# Tuning a nanobody against a DUF3108 protein

The target is a DUF3108 domain-containing protein, possibly just one domain of it, from an unclassified Candidatus Omnitrophota bacterium. The site is a set of strands and adjoining loops, where hydrophobic side chains lie beside charged ones.

Target sequence: MKIKKFLVTFATVISVLSFPLQNSFADSVAIKGAMKIQRMGGYVIFINYQTHDKWTDSLLFKVHCKFERGEFTFTSSSLNNIEKGWHKTQIVISDVIKKRYGSLREYKIDLYENGVLVDTKKNY

The binder is a nanobody of 116 residues, numbered sequentially along the chain rather than by an antibody scheme.

Starting sequence: QLQLVESGGGLVQAGGSLRLSCTASGSTYDMGWFRQGPGKEREFVAYIFSDDGSTYYADSVKGRFTISRDNAKNTLYLQMNSLKSEDTAVYYCAADDPSNPDRWVWGKGTRVTVSS

Structure prediction before any mutation:
């Protein structure tokens, strides 16, 4: 019965002016850790985050990746109606992407709450 | 309401070994070990996927630590060899919440102190 659902979202080039607010307050939600795992010929970027409000309306992760031969931003599906607690989510980078663009050199994770950048985690 | 109970922590000299156990009150999916050292954020140590049993380790513990599980006993293990002072931490067992797999269930932790 256990289904490991991977949120796989390939960034189309949407030039959304994101706030470079690396000092954003994380009073309701925060990235608590991330790890890159090589799996199935590609990568899984495993993200832990914590929510402090009873309900958190809408969260979205953007993972800005620098590969040997290119850069891409992977955008999660919207995570909605999230209860208070510790949570995890995953961004899957397929083996097709790794074969096309090479090894992942670095990544940056941006967390948006209701469209507002609230946290950033670099170089993991 | 899945419950996780860690055991096996203690004081050990550098270079020594220790085996941590984590008993789950019911069936689990993915499981892992995390740790929090003094003044540090909680960090990943080791992970085991329930679908194919594959394992992953933080670079700092590769070759020294081994995660394993015994599904018949609902028990997760962490064998820790060649311990260093940097391994001093509270070690936490974590598992997927069966009712909400995007959420972690945590144990209360077991303290490991490595003396030099």
């Amino acid at each position: 019965m256990k289904i490991k659902k991977f949120l796989v979202t390939f960034a189309t080039v949407i030039s959304v002016l994101s706030f470079p607010l690396q000092n954003s307050f994380a009073d309701s939600v925060a990235i608590k850790g991330a790890m890159k795992i090589q799996r199935m010929g590609g990568y899984v970027i495993f993200i832990n985050y914590q929510t402090h409000d009873k309900w958190t309306d809408s969260l979205l992760f953007k993972v800005h990746c620098k590969f040997e031969r290119g850069e891409f931003t992977f955008t999660s599906s919207s995570l909605n109606n999230i209860e208070k607690g510790w949570h995890k989510t995953q961004i899957v980078i397929s083996d097709v992407i790794k074969k096309r663009y090479g090894s992942l050199r670095e990544y940056k994770i941006d967390l948006y709450e209701n469209g507002v950048l609230v946290d950033t985690k670099k170089n993991y | 309401q899945l419950q996780l109970v860690e055991s096996g922590g203690g004081l050990v000299q550098a270079g020594g070994s220790l085996r941590l156990s984590c008993t789950a009150s019911g069936s689990t999916y993915d499981m892992g070990w995390f740790r929090q050292g003094p003044g540090k954020e909680r960090e990943f140590v080791a992970y085991i996927f329930s679908d194919d049993g594959s394992t992953y380790y933080a670079d700092s513990v590769k070759g020294r630590f081994t995660i394993s599980r015994d599904n018949a006993k609902n028990t997760l293990y962490l064998q820790m060899n060649s311990l260093k002072s940097e391994d001093t931490a509270v070690y936490y067992c974590a598992a997927d919440d069966p009712s909400n797999p995007d959420r972690w269930v945590w144990g209360k932790g077991t303290r490991v102190t490595v003396s030099s």

Every structure and binding outcome here is a prediction, with no measurement behind it. Each step makes substitutions in the baseline, the best design so far, and is judged against it.

## Y47→F + D52→N

In the nanobody's second binding loop, CDR2, Y47 rests against target F46 and D52 forms a salt bridge with target R39. What happens to binding in the Y47→F + D52→N variant? It likely goes down.

No reliable bound structure emerges. Both substitutions are conservative, one removing a hydroxyl and the other a charge, and either loss could be responsible.

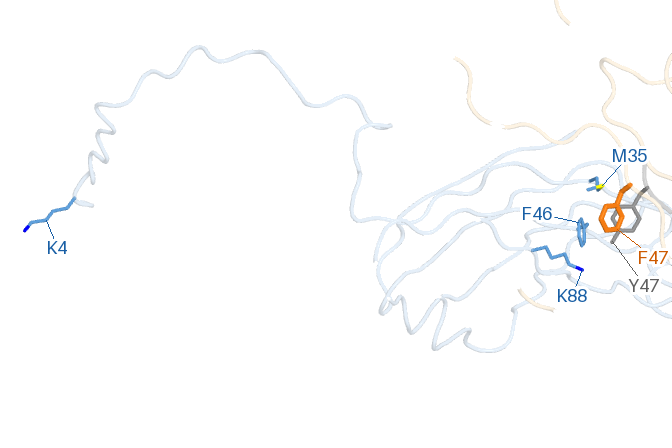
Y47→F near target M35, F46 and K88, with the old side chain gray, the new one orange and target residues blue. Here and below, any dashes link polar atoms that lie close in one sampled model; the text counts only contacts that most of the models share.

## Y47→D

This time binder Y47, the ring against target F46, changes alone. Is the nanobody a worse binder after Y47→D than the baseline is? Yes, it is predicted to bind worse.

The new contacts are uncertain, but a short, charged aspartate is probably a poor substitute for a ring beside a hydrophobic phenylalanine.

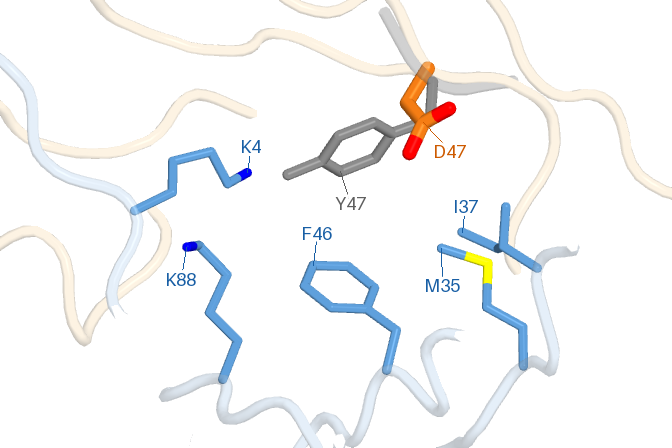
Y47→D laid onto the baseline's pose, near target M35, I37, F46 and K88.

## F49→L

Binder F49, in CDR2, lies against target I37 and R39. Is the F49→L variant a stronger binder than the baseline? No, it is modelled as weaker.

The variant cannot be placed with confidence. Leucine is still hydrophobic, which suggests that the reach or flat face of a ring matters here.

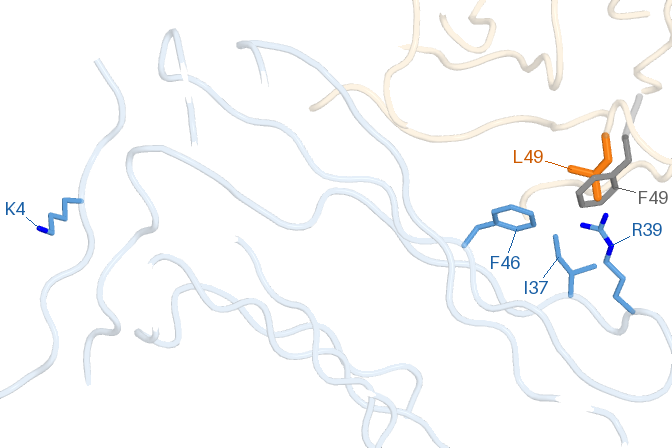
F49→L with target I37, R39 and F46.

## D51→L

Binder D51, also in CDR2, makes its own salt bridge to target R39. Is D51→L something I'd regret ordering, binding-wise? Probably; predicted binding gets worse.

There is no dependable complex to inspect. Leucine is branched like aspartate but uncharged, so the lost ion pair is a plausible cause.

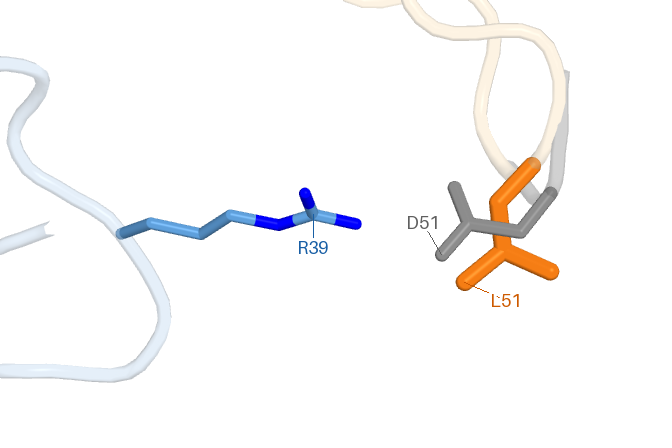
D51→L beside target R39.

## S54→W + N100→Y

Binder S54 in CDR2 only grazes target R39, as binder N100 in CDR3 does target E83. What happens to binding with S54→W + N100→Y? It likely drops.

How this variant sits is unclear. A large ring may crowd the rim of the interface at either position.

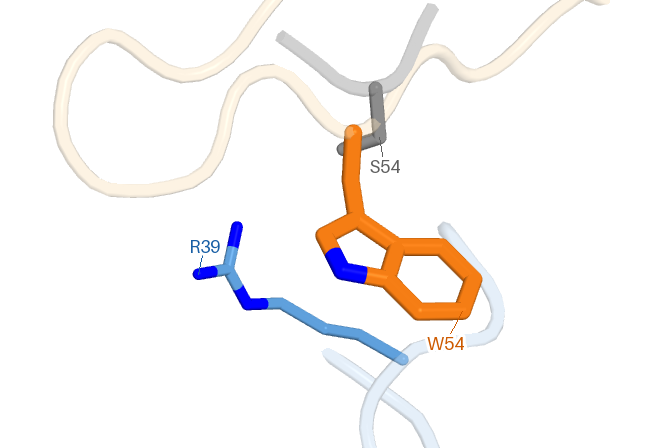
S54→W beside target R39.

## Y56→W

At the far end of CDR2, binder Y56 touches target I37 and hydrogen-bonds to the backbone of target Q38. Does the nanobody bind worse than the baseline after Y56→W? No, it is predicted to bind about the same.

The tryptophan keeps the I37 contact and reaches target M35, but loses the hydrogen bond. Extra hydrophobic packing may offset that loss. The baseline keeps its tyrosine.

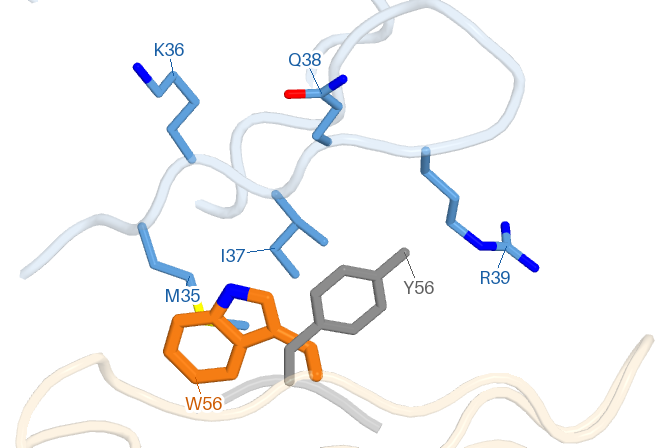
Y56→W with target M35, I37, Q38 and R39.

## Y29→R + D96→R

Binder Y29 in CDR1 has no lasting target contact, while binder D96 in CDR3 forms a salt bridge with target K88. Is the Y29→R + D96→R variant stronger than the baseline? No, it is expected to be weaker.

No convincing pose appears. Putting a positive charge opposite K88 is the obvious suspect, though Y29→R may contribute.

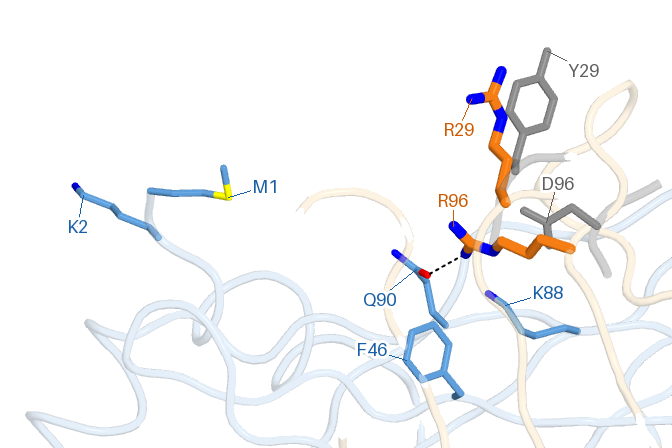
Y29→R + D96→R with target F46, K88 and Q90.

## Y56→V

Binder Y56 again is the residue that meets target I37 and the Q38 backbone. Would I regret ordering Y56→V? Probably; computed binding gets worse.

Its contacts cannot be read reliably. Valine cannot make the side-chain hydrogen bond and, unlike tryptophan, probably lacks the surface to compensate.

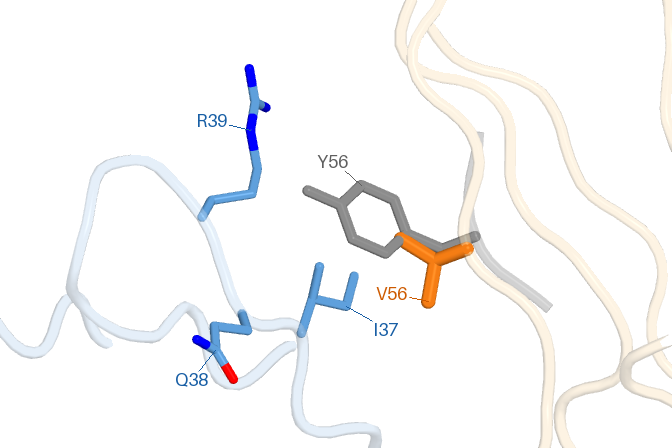
Y56→V with target I37, Q38 and R39.

## D30→K + D51→E

Binder D30 in CDR1 has no consistent partner on the target, and binder D51 pairs with target R39. What happens to binding in the D30→K + D51→E variant? It likely falls.

The bound arrangement is unresolved. Glutamate keeps the charge but may be too long, or the new lysine may be unwelcome near a site with several positive residues.

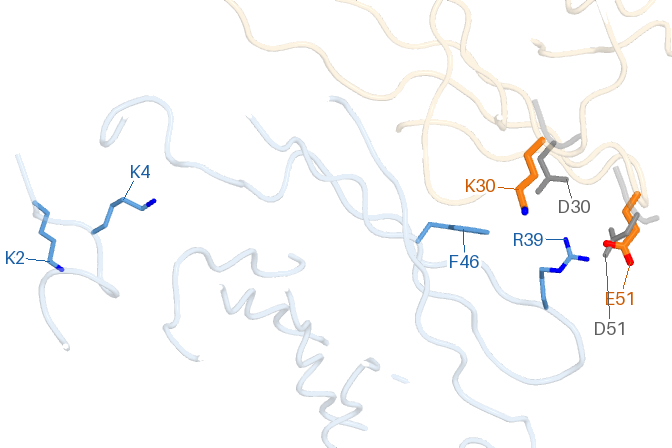
D30→K + D51→E with target K2, K4, R39 and F46.

## Y29→G + D51→S

Two binder side chains shrink here: Y29, which has no regular target contact, and D51, the partner of target R39. Is the nanobody worse than the baseline after Y29→G + D51→S? Yes, it is predicted to bind worse.

It finds no clear seat on the target. Serine cannot keep the salt bridge, and glycine may also loosen CDR1.

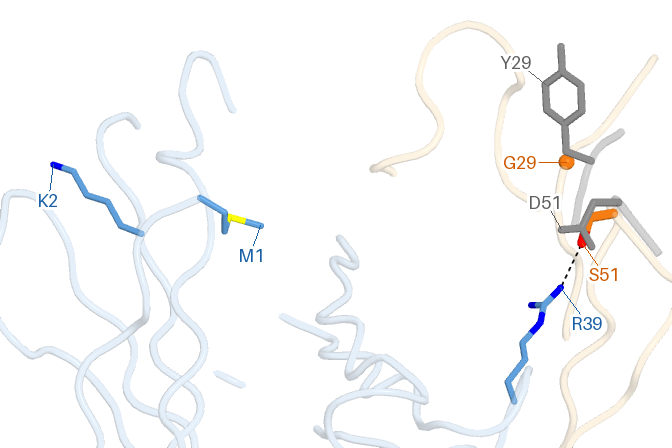
Y29→G + D51→S with target M1, K2 and R39.

## D102→N

Binder D102 in CDR3 hydrogen-bonds to target K88, backbone to backbone. Is the D102→N variant a stronger binder than the baseline? No, it is modelled as roughly equivalent.

The backbone bond survives, and binder Y47 gains a hydrogen bond to K88. A main-chain contact plausibly tolerates such a similar side chain. The substitution is not carried forward.

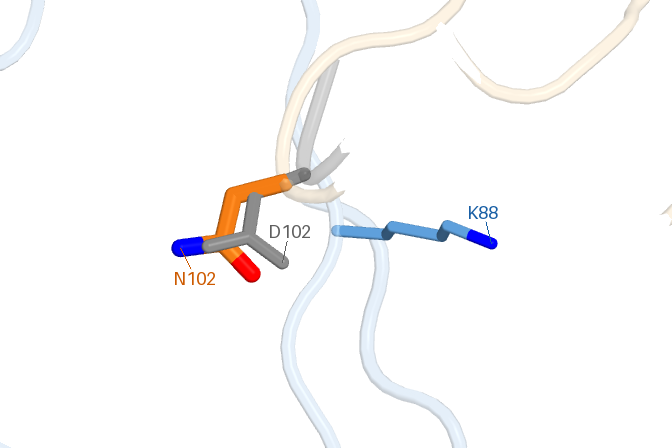
D102→N beside target K88.

## D96→Q

Here binder D96, the salt-bridge partner of target K88, changes alone. Is D96→Q an order I'd regret? Probably; binding is expected to weaken.

The model offers no trustworthy contacts. Glutamine can hydrogen-bond but has no charge, so polarity alone seems insufficient here.

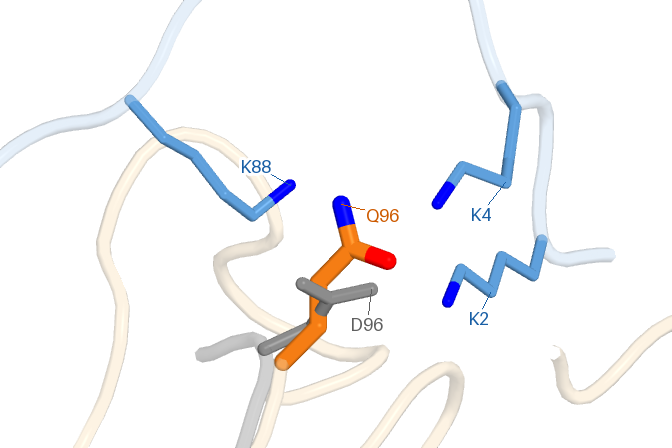
D96→Q laid onto the baseline's pose, with target K2, K4 and K88.

## R103→H

Binder R103 in CDR3 forms a salt bridge with target E83 and leans on target H87. What happens to binding with R103→H? It likely goes down.

The complex is poorly defined. Histidine is shorter and mostly uncharged at neutral pH, so it probably cannot maintain the pairing with E83.

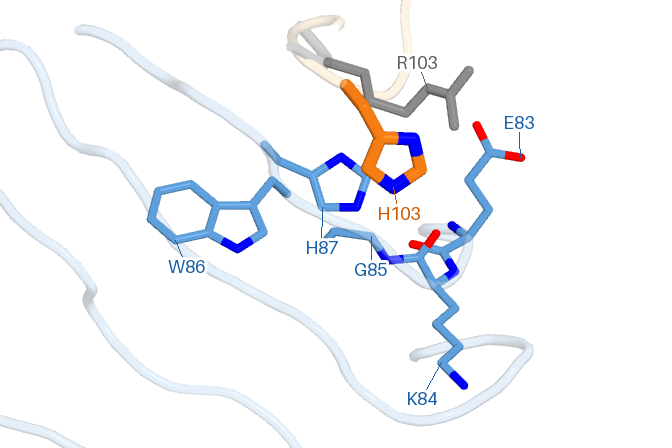
R103→H laid onto the baseline's pose, with target E83, K84, W86 and H87.

## D96→L

Binder D96, paired with target K88, now becomes hydrophobic. Does D96→L leave a worse binder than the baseline? Yes, predicted binding is worse.

Again no firm pose emerges. Arginine, glutamine and leucine all remove this position's negative charge, which is the simplest explanation for their shared result.

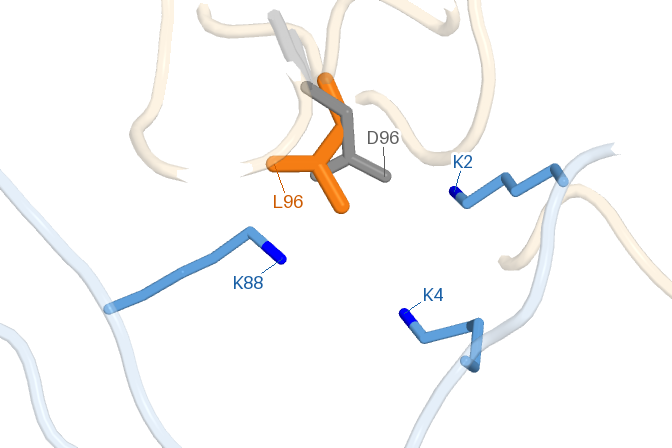
D96→L laid onto the baseline's pose, with target K2, K4 and K88.

## F49→Y + R103→K

Binder F49 contacts target I37 and R39, while binder R103 engages target E83 and H87. Is the F49→Y + R103→K variant a stronger binder than the baseline? Yes, it is predicted to be stronger, and it becomes the new baseline.

Y49 keeps both packing contacts and adds a hydrogen bond to target Q90. K103 keeps the E83 salt bridge and the H87 contact, and also packs against E83. The pair preserves the ring and the charge that leucine and histidine removed. The new hydrogen bond may help, but neither substitution is tested alone, so neither can claim the gain.

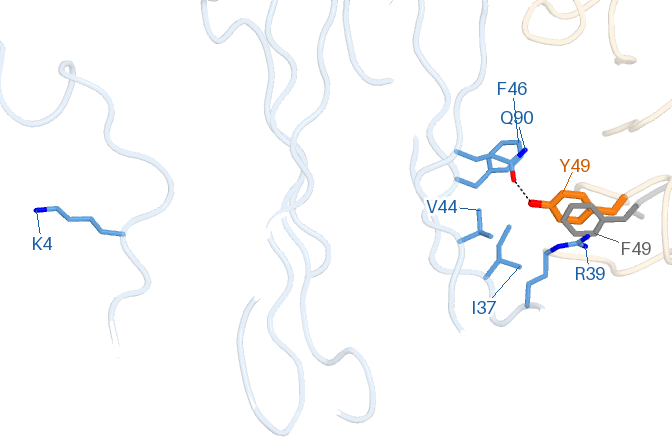
F49→Y with target I37, R39, F46 and Q90.

## D51→S + S54→G

In the new baseline, binder D51 still pairs with target R39, which binder S54 just brushes. Would I regret ordering D51→S + S54→G? Probably; modelled binding gets worse.

The variant's placement is uncertain. Losing the salt bridge fits the earlier D51 results, though glycine could also make CDR2 too flexible.

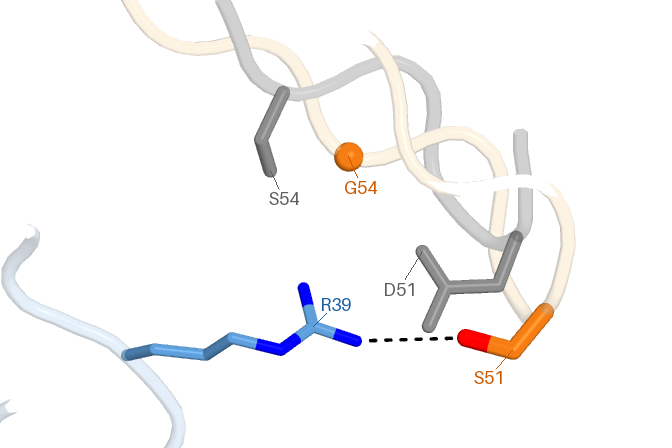
D51→S + S54→G beside target R39.

## D97→S

Binder D97 follows D96 in CDR3 and makes no persistent contact with the target. What happens to binding in the D97→S variant? It likely goes up by a large margin, and this becomes the baseline.

S97 has no steady partner either, but contacts appear elsewhere. Binder D30 gains a salt bridge to target K88, binder D96 packs against that lysine, and binder N100 hydrogen-bonds to target E83. The effect seems indirect: removing one charge from an aspartate-rich region may let the loops settle into a better shape.

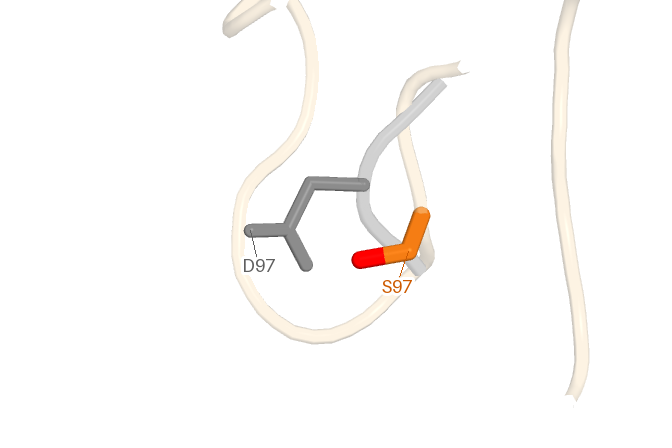
D97→S, with no target residue close enough to be drawn.

## D51→S + S54→G, with S97 in place

Binder D51 still forms its salt bridge to target R39, and binder S54 still makes only glancing contact. Does the nanobody bind worse than this baseline after D51→S + S54→G? Yes, it is predicted to bind far worse.

No credible bound structure results. The gains around target K88 apparently cannot replace what these substitutions take from CDR2.

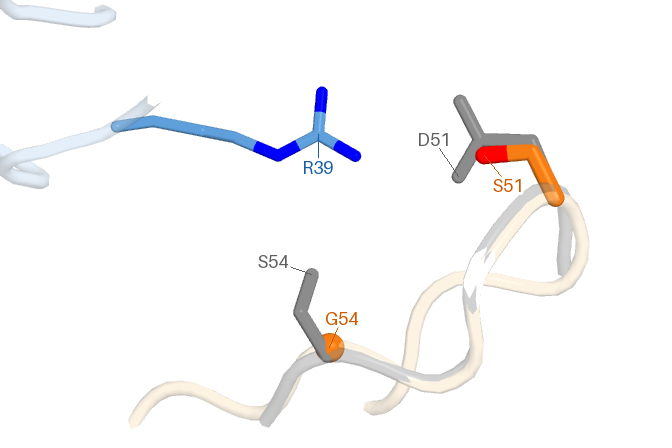
D51→S + S54→G laid onto the baseline's pose, beside target R39.

## The best design: F49→Y + D97→S + R103→K

The best design carries these three substitutions and is predicted to bind far better than the start. Confidence in its modelled interface is moderate.

Final sequence: QLQLVESGGGLVQAGGSLRLSCTASGSTYDMGWFRQGPGKEREFVAYIYSDDGSTYYADSVKGRFTISRDNAKNTLYLQMNSLKSEDTAVYYCAADSPSNPDKWVWGKGTRVTVSS

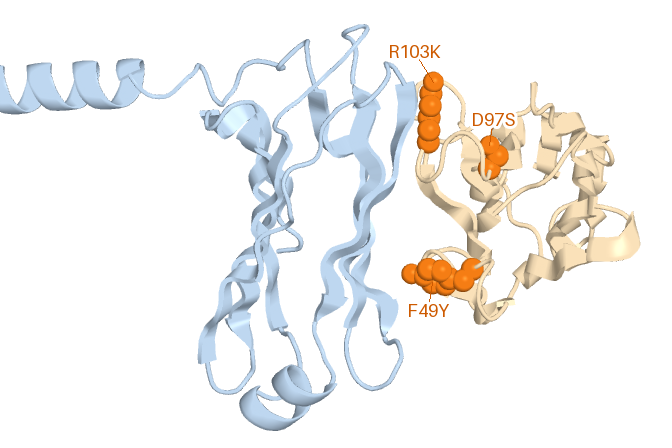
The whole final complex, with the target pale blue, the binder pale orange and the side chains that differ from the start as orange spheres.

## What this target wants

The predictions favor matching charges at three places. Target R39 pairs with binder D51 and D52, with the clearer evidence for aspartate at 51. Target K88 calls for an acid at binder position 96, joined in the final model by D30 and D102. Target E83 suits a long, positive side chain at binder position 103, either lysine or arginine.

They also favor aromatic rings on the binder: Y47 against target F46, Y49 reaching target R39 and Q90, and tyrosine or tryptophan at 56 against target I37. Binder W104 packs among target F46, W86, H87 and K88 and hydrogen-bonds to N48, while binder F44 and W106 cover target M35 and W86. Those three binder positions go untested, so their value is inferred from contacts alone.

The predictions argue against removing the charges at binder positions 51, 96 and 103, trading the rings at 47, 49 or 56 for smaller side chains, or adding bulk at 54 and 100 together. At binder position 97 they strongly favor serine over aspartate, apparently because it helps other residues reach the target.